Fitting a nanobody to a helical patch on a phosphate-binding protein

How can a binder cover a helix whose small, nonpolar side chains lie among arginines and other polar groups? Burying hydrocarbon is favorable, but a charge stripped of water needs a partner. This is the problem posed by a site on the target, a phosphate ABC transporter substrate-binding protein from Burkholderiales.

Target sequence: MRTLLGFIFGVLLCGSAWAGDDIVVIAHPGITRLDLPTLQRLYTGRAVEVGGAPAEVVNAPPGTPSRQRFLSQVVQLDDGRYVAYWTVRRHVGRGVPPRELKTAAEIIAFVQATPGAIGYIPASELKPGLNVVLRP

Starting nanobody (VHH): QLQLVESGGGLVQAGGSMRLSCAASGSIPNYIMGWHRQAPGKQRELVAAIYKGFGISDDSVKGRFTISRDNTKNTVYLQMNSLKVEDTAVYYCARYPVGRSGITPYWGQGTQVTVSS

Here is the predicted structure of the unmutated complex.
């Protein structure tokens, strides 16, 4: 019976080591789950609404690990290709890239305060009460 | 000095297709490349633009015109499908710097496209 407690304890330690590298997508309360295609459309300006209401997506700055993970896992573009996409789209007058917020704390504050706001943060920055809409 | 030479224009029936080419004597991979057109008595308007692998067409030609590039030939293309009489214009190739606003592009000499009904 004492060997079962040691096994469970070891599994919990292994699980904790992986959580710090993941990102989560958060949104203002009232936005339900989002899928990859919806987030891809929003972050490339091909959609501007969720559920018939205006949406506002935000980015972390270039070079931020959470941005690199989000772009590769969700948008499925590296940062250089994402910037190139928006360079053309802005040039043809089809929108501007999502604004950048410097820190996870700023992204959290913006998302909580702004109806329709969507952003991403490292999973290690999650706090109770945040509306998680996707875990890629 | 950069030279942009357009070719492939001419007369085409409405509903037809045509491909324009723009051969460049200088580097294009790190620039925005574009196609513009100018109908008689009108201002020159953007038709399509491409940067690195991402091409976008203007709404006026959406779904009908596609910009592309071939870096091995240093050439940019405009594929025009479902042509209409209102597409009649001189078509210009352009090269723009990236990340600098207000800079005049390099223009080609243009190629005439005439769409007859």
């Amino acid at each position: 019976m004492r060997t079962l407690l040691g096994f469970i304890f070891g599994v919990l330690l292994c699980g904790s080591a992986w959580a710090g590298d993941d990102i989560v997508v958060i949104a203002h309360p009232g936005i339900t789950r989002l899928d990859l295609p919806t987030l891809q459309r929003l972050y490339t300006g091909r959609a501007v609404e969720v559920g018939g209401a205006p949406a506002e997506v935000v980015n972390a700055p270039p070079g931020t690990p959470s941005r690199q993970r989000f772009l590769s896992q969700v948008v499925q573009l590296d940062d250089g290709r994402y910037v190139a996409y928006w360079t053309v789209r802005r040039h043809v007058g089809r929108g501007v890239p999502p604004r950048e917020l410097k820190t996870a704390a700023e992204i959290i504050a913006f998302v909580q305060a702004t109806p329709g706001a969507i952003g991403y943060i490292p999973a290690s920055e999650l706090k109770p009460g945040l509306n998680v809409v996707l875990r890629p | 000095q950069l030279q942009l030479v357009e070719s492939g224009g001419g007369l085409v029936q409405a509903g037809g297709s045509m491909r324009l080419s723009c051969a460049a004597s200088g580097s294009i991979p790190n620039y925005i490349m574009g196609w513009h057109r100018q109908a008689p008595g009108k201002q020159r308007e953007l038709v399509a633009a491409i940067y690195k692998g991402f091409g976008i067409s203007d709404d006026s030609v959406k779904g009908r015109f596609t910009i592309s590039r071939d870096n091995t030939k240093n050439t940019v293309y405009l594929q025009m499908n479902s042509l209409k009489v209102e597409d009649t214009a001189v078509y210009y190739c352009a090269r723009y710097p990236v990340g600098r606003s207000g800079i005049t592009p390099y223009w080609g000499q243009g190629t005439q496209v005439t769409v007859s009904s």

All structures, and every gain or loss in binding, are computed predictions that no measurement has confirmed. Residues are numbered sequentially along each chain, not by an antibody scheme. Changes are always in the binder, whose antigen-binding loops are CDR1, CDR2 and CDR3. Each design is made from, and compared with, the best design so far.

Problem 1. How does the starting design respond to I32Y in CDR1 and F54V in CDR2?

Solution. The variant underperforms in silico and is set aside. Binder I32 originally rests against target T87 and H91, while binder F54 lies across target L77, R81, A84 and Y85. Tyrosine may crowd the first spot and valine underfill the second, but the variant cannot be placed reliably, so its contacts are unknown.

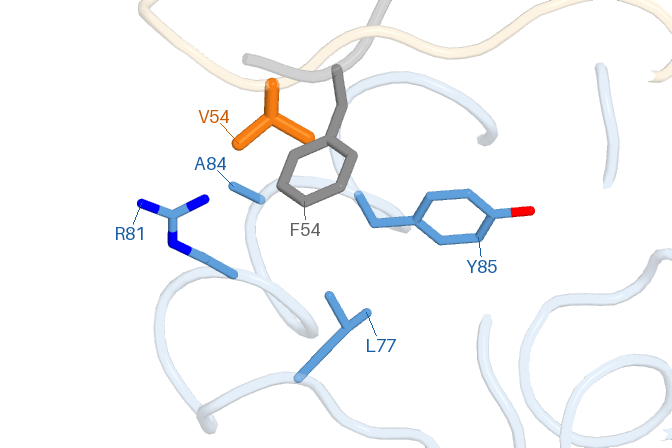
F54V beside target L77, R81, A84 and Y85, with the old side chain gray, the new one orange and target residues blue. In every panel, a dashed line is a polar contact in that particular model; the text goes by what most predictions agree on, which may be fewer bonds.

Problem 2. What follows from S57T and D58G, neighbors in CDR2?

Solution. This design underperforms the start in silico. Before the change, the backbone of binder S57 hydrogen-bonds to target R94, which binder D58 grazes. No dependable arrangement emerges afterward. Removing a carboxylate near arginine, loosening the backbone with glycine or adding threonine's branch could each contribute.

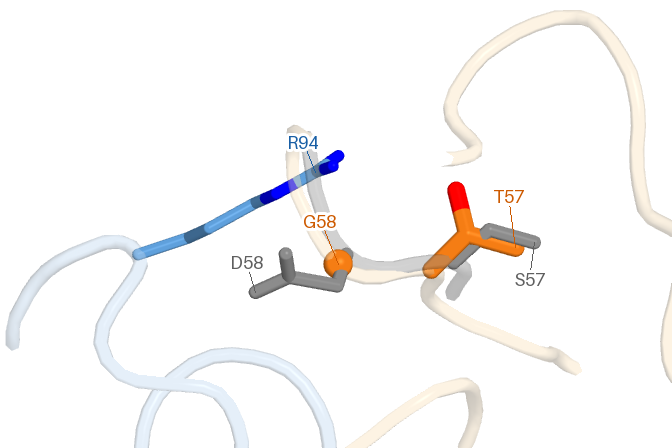
S57T and D58G near target R94, overlaid on the earlier pose.

Problem 3. Suppose CDR2 takes a larger ring, F54W, and a shorter branched side chain, I56V. What happens?

Solution. In silico, the pair underperforms. Binder I56 normally meets target V88, R89 and V92, further along the helix from the patch under binder F54. The new complex is uncertain, but valine may fall short, and tryptophan may fit poorly where phenylalanine sat.

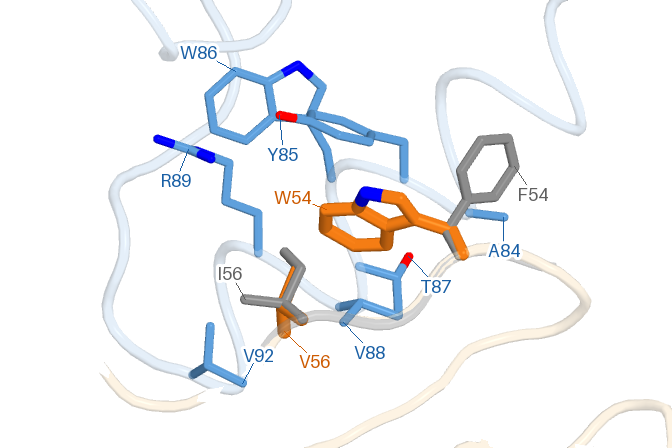
F54W and I56V overlaid on the earlier pose, with target A84 through R89 and V92.

Problem 4. How does F54W fare when paired with I32S?

Solution. It underperforms in silico here too, with no well-defined placement. Serine offers little of the hydrocarbon that binder I32 lays against target T87 and H91. F54W has now appeared in two poorer designs, but never alone, so its share is unresolved.

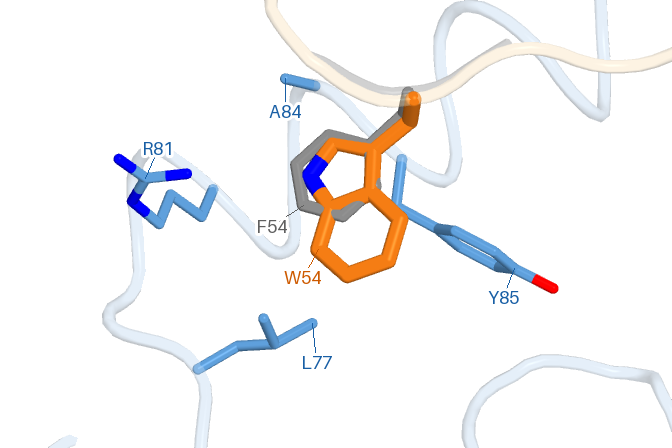
F54W overlaid on the earlier pose, among target L77, R81, A84 and Y85.

Problem 5. What do two leucines in CDR2, I50L and F54L, do?

Solution. The design roughly matches the start in silico, and the start is retained. Binder position 50 only brushes target V88 with either residue. Binder L54 keeps target R81, A84 and Y85 but misses L77. Elsewhere, binder D58 gains a salt bridge to target R94, and binder I56 loses target R89. A ring at position 54 seems dispensable here, although gains may be masking losses.

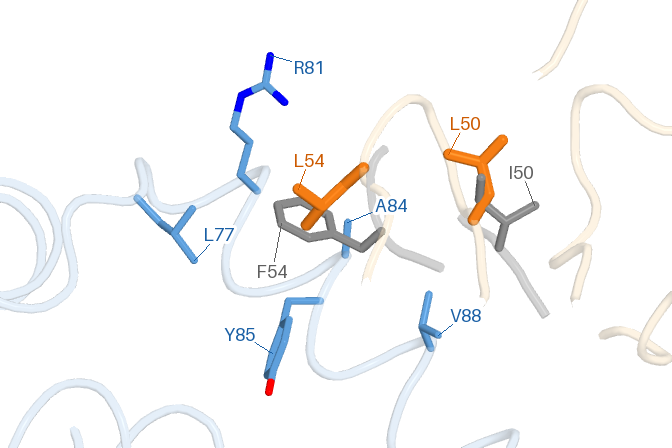
F54L and I50L with target L77, R81, A84, Y85 and V88.

Problem 6. What is the effect of I32S together with Y51L in CDR2?

Solution. The result underperforms in silico. In the start, binder I32 and Y51 both touch target T87, with the former also reaching target H91 and the latter target A84. Shrinking both may uncover this stretch of helix, though the modelled complex is too uncertain to show it.

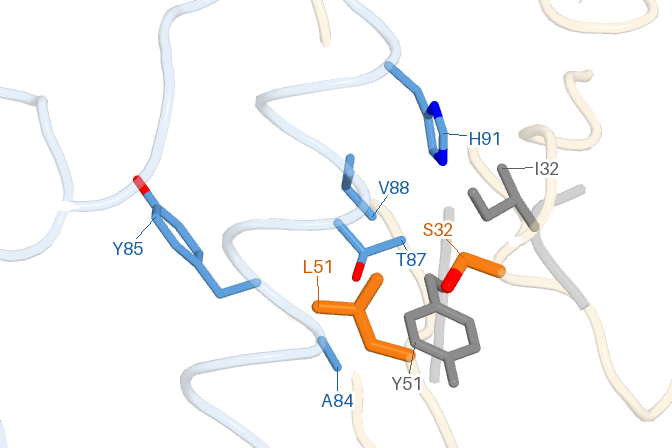
Y51L and I32S beside target A84, Y85, T87, V88 and H91.

Problem 7. What if two tyrosines become small alcohols, through Y51T and, in CDR3, Y96S?

Solution. This variant underperforms in silico, and its position on the target is unresolved. It removes the rings that binder Y51 sets against target A84 and T87, and binder Y96 against target H91. A hydroxyl on a short side chain probably cannot replace their reach and flat surface.

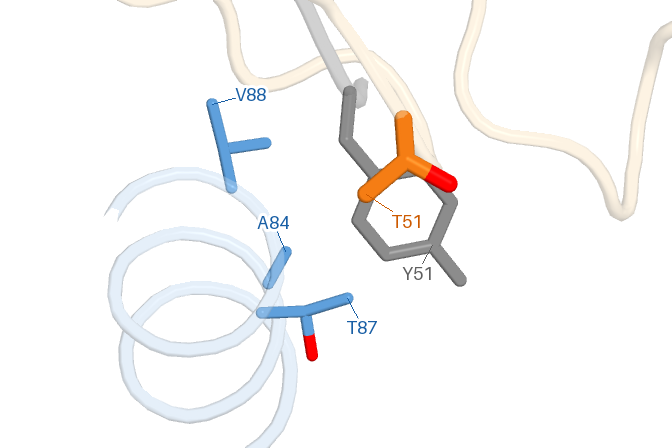
Y51T with target A84, T87 and V88.

Problem 8. How do Y51I and the adjacent charge reversal K52D compare with the start?

Solution. Together they underperform in silico. Both original side chains lean on target A84, and no trustworthy contacts are available for their replacements. An acid might seem suited to an arginine-rich site, but any benefit could be outweighed by losing the tyrosine ring or lysine's long hydrocarbon stem.

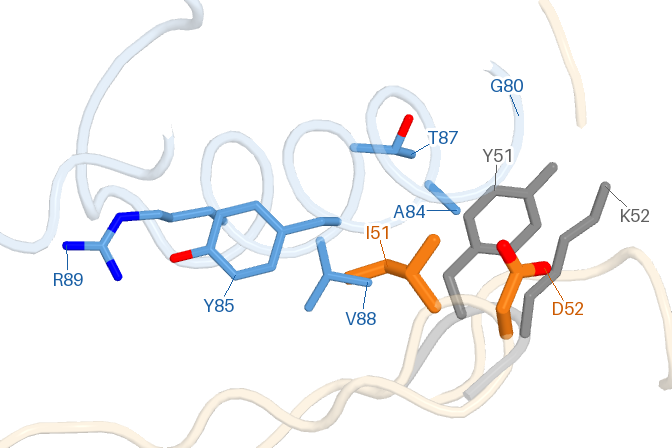
Y51I and K52D overlaid on the earlier pose, near target G80, A84, T87 and V88.

Problem 9. What comes of G53D in CDR2 with Y96W in CDR3?

Solution. This design outperforms the start in silico by a wide margin. Binder G53 has no lasting target contact, whereas D53 forms a salt bridge with target R81. Binder W96 lies against target H91 as tyrosine did, with a broader ring. The new charge pair is a plausible cause, though the changes are not separated. Both are carried forward.

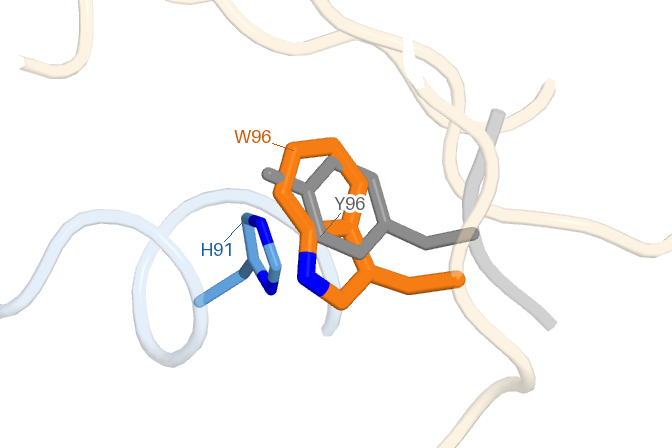
Y96W beside target H91.

Problem 10. With those changes in place, what do D53R and S57T do?

Solution. They underperform heavily in silico and are dropped. Binder S57 only skims target R94 at this stage, while binder D53 holds the salt bridge to target R81. The variant has no reliable placement, but replacing an attraction with two facing positive charges is a likely cost.

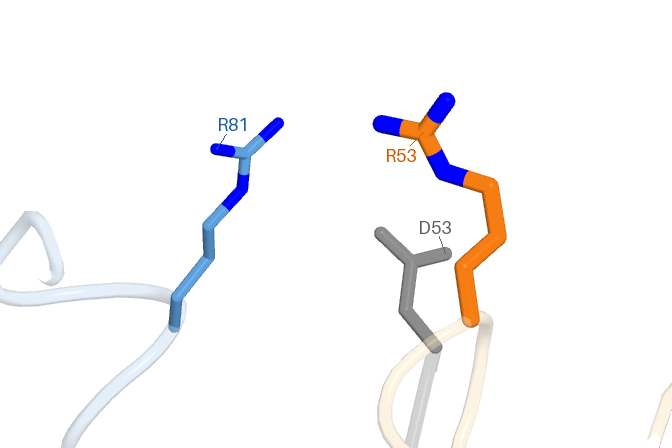
D53R beside target R81.

Problem 11. How does the design respond to Y51W with a neutral polar change, D53T?

Solution. In silico it underperforms by a large margin. Binder T53 does not hold target R81, and binder W51 keeps target T87 but loses A84. The nanobody shifts, parting binder F54 from target L77 and binder I32 from target T87. New contacts, including a salt bridge from binder D58 to target R94, apparently do not compensate.

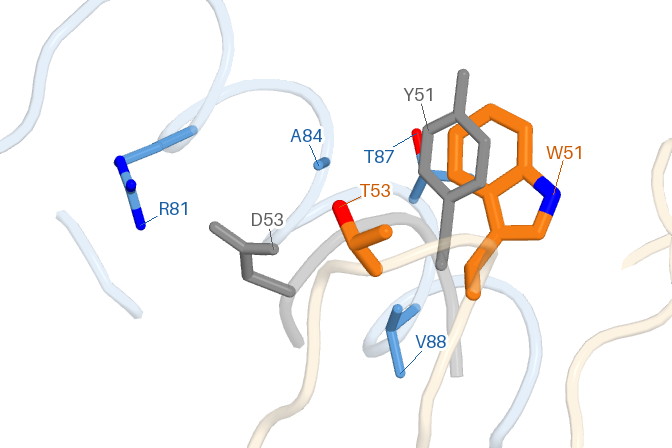
Y51W and D53T with target R81, A84, T87 and V88.

Problem 12. What happens with I56F and the reversion W96Y?

Solution. The combination greatly underperforms in silico. Beforehand, binder I56 sits against target V88, R89 and V92, and binder W96 against target H91. A rigid phenyl ring may suit the first spot poorly, or tyrosine may cover less of the second. Without a credible new complex, the cause stays open.

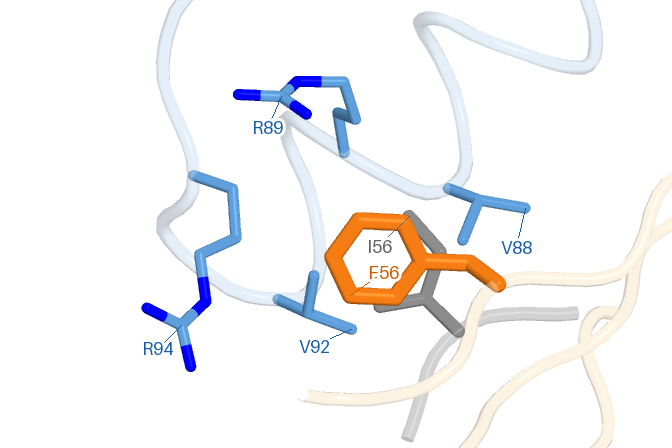
I56F near target V88, R89, V92 and R94.

Problem 13. How does F54L fare alongside Y51Q?

Solution. This design underperforms sharply in silico and settles into no clear pose. It gives up two rings that between them cover target L77, R81, A84, Y85 and T87. Since F54L is tolerated in design 5, suspicion falls on the polar glutamine, although the surrounding sequence differs.

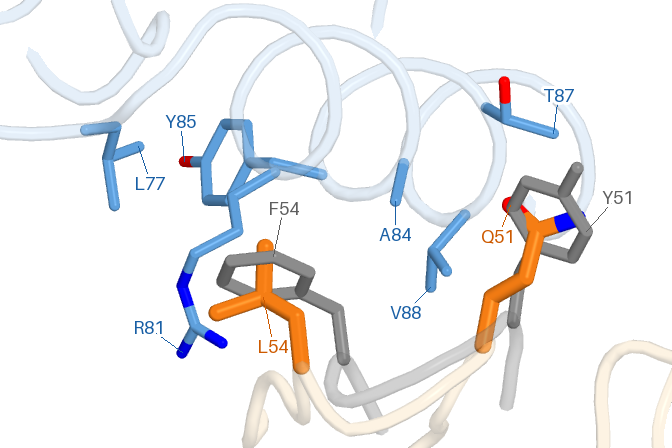
F54L and Y51Q among target L77, R81, A84, Y85, T87 and V88.

Problem 14. What results from I56W in CDR2 and P97L in CDR3?

Solution. The pair far outperforms the best design so far in silico, and both changes are kept. The pose shifts, and binder W56 covers target A84, Y85 and V88, where isoleucine met V88, R89 and V92. Binder L97 brushes target T87, whereas proline had no steady contact.

Binder I32 trades target H91 for A84 and V88, and the binder's framework residue L46 also gains target V88. Binder Y51 lets go of target T87, and binder K52 of target A84. Better burial of the small nonpolar residues may explain the gain, whether it stems from the broad indole, a loop freed of proline, or both.

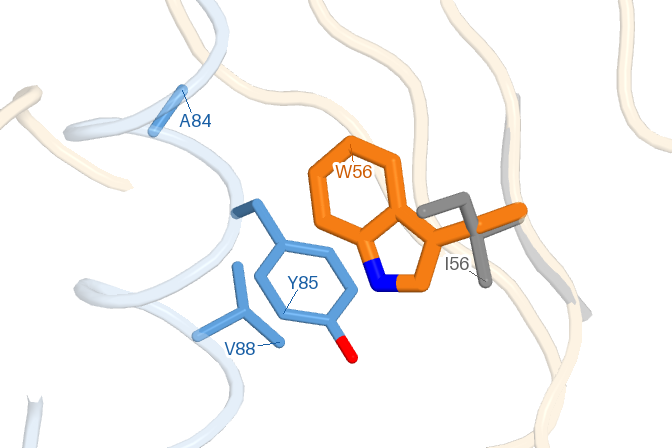
I56W with target A84, Y85 and V88, the old binder overlaid on the new pose.

Problem 15. In this pose, what do D53L and S57N do?

Solution. The design underperforms badly in silico. Binder position 57 makes no steady contact before or after. Binder L53, similar in size to aspartate but uncharged, merely grazes target R81. Losing the salt bridge is the likely cost, even though a like-charge approach between binder K52 and target R81 also disappears.

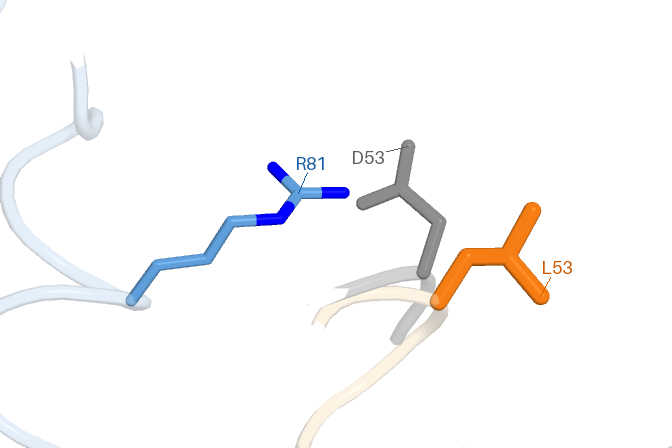
D53L beside target R81.

Problem 16. What is the effect of exchanging isomers, with I32L and L97I?

Solution. In silico, the exchange underperforms by a wide margin. Binder I32 covers target A84, T87 and V88, but L32 meets only target H91, and binder I97 loses leucine's light touch on target T87. The nanobody moves, gaining some contacts while binder L46 and A49 leave target V88. Hydrophobicity hardly changes, so branching probably matters at one or both positions.

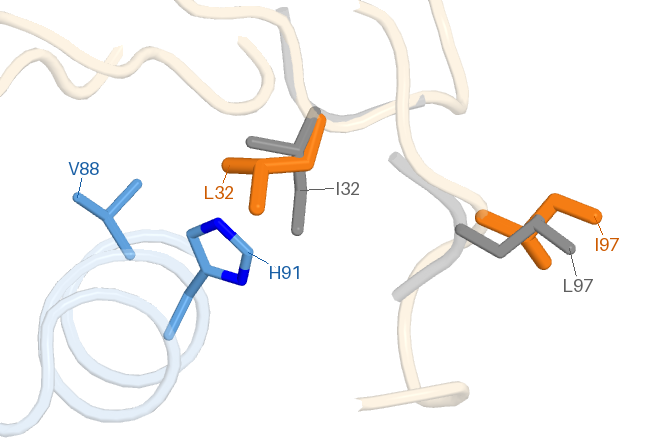
I32L and L97I with target V88 and H91, the old binder overlaid on the new pose.

Problem 17. How does CDR3 respond to W96Y with I103T?

Solution. This design outperforms the best design so far in silico and replaces it. Binder Y96 retains tryptophan's contacts with target V88 and H91. Binder T103 makes a backbone-mediated hydrogen bond with target H91, which isoleucine only skimmed, while binder F54 loses target Y85. The hydrogen bond may supply the gain, but neither change is tested alone.

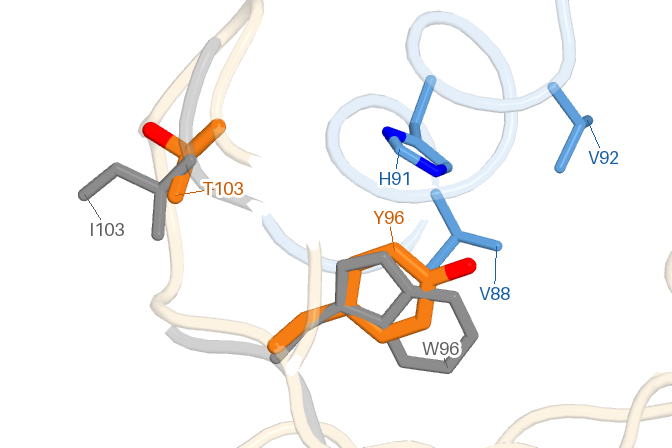
W96Y and I103T near target V88, H91 and V92.

Problem 18. What do R100H and T104A, both in CDR3, do?

Solution. The design performs about equally in silico, so neither change is kept. Both positions stay peripheral, with binder residue 100 brushing target T87 and binder residue 104 brushing target H91. Binder S101 gains contact with target T87 and takes over from binder T103 in hydrogen bonding to target H91, which may be an even trade.

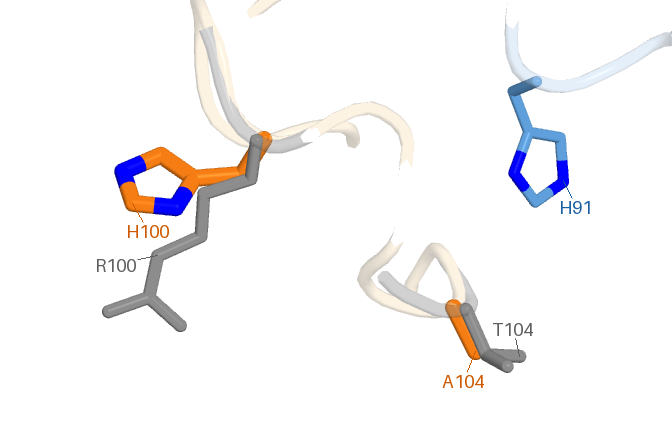
R100H and T104A with target H91.

The overall best is design 17, which carries G53D, I56W, P97L and I103T, with position 96 back to tyrosine. It far outperforms the start in silico, and its interface is predicted with confidence.

Final sequence: QLQLVESGGGLVQAGGSMRLSCAASGSIPNYIMGWHRQAPGKQRELVAAIYKDFGWSDDSVKGRFTISRDNTKNTVYLQMNSLKVEDTAVYYCARYLVGRSGTTPYWGQGTQVTVSS

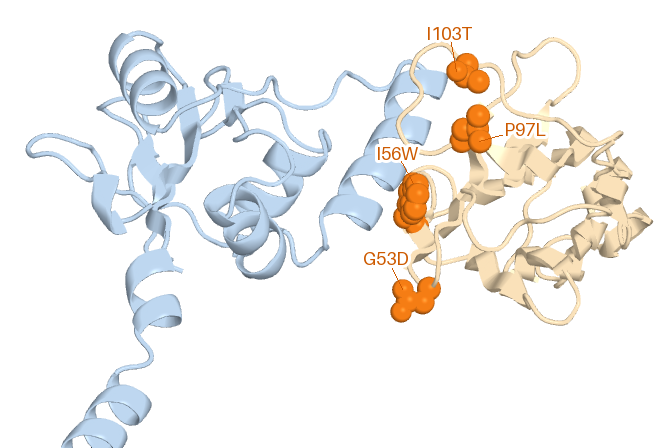
The final complex, with the target pale blue, the binder pale orange and side chains that differ from the start as orange spheres.

The predictions favor a binder that covers target A84 and V88 with well-fitted hydrophobic side chains. Binder I32 and W56 reach both, supported by L46, A49 and V98. Binder Y51 and F54 extend the cover toward target G80, R81 and L77, with leucine tolerated at 54 in one setting. At binder position 96, either tyrosine or tryptophan can lay a ring against target V88 and H91.

Around that center, the predictions favor well-placed polar partners. The best supported is an acid at binder position 53 facing target R81. Binder D58 also pairs with target R94, and binder G99 and T103 make backbone-mediated hydrogen bonds with target T87 and H91, respectively. Binder K52 and K62 remain near the like charges of target R81 and R46, and relieving these alone is untested.

Because the changes come in pairs, the cautions are inferences. The predictions argue against a neutral or positive residue at binder position 53, against replacing binder I32 or Y51, and against valine or tryptophan at 54. They also discourage treating similar hydrophobic side chains as interchangeable, since this helix appears to be sensitive to their shape.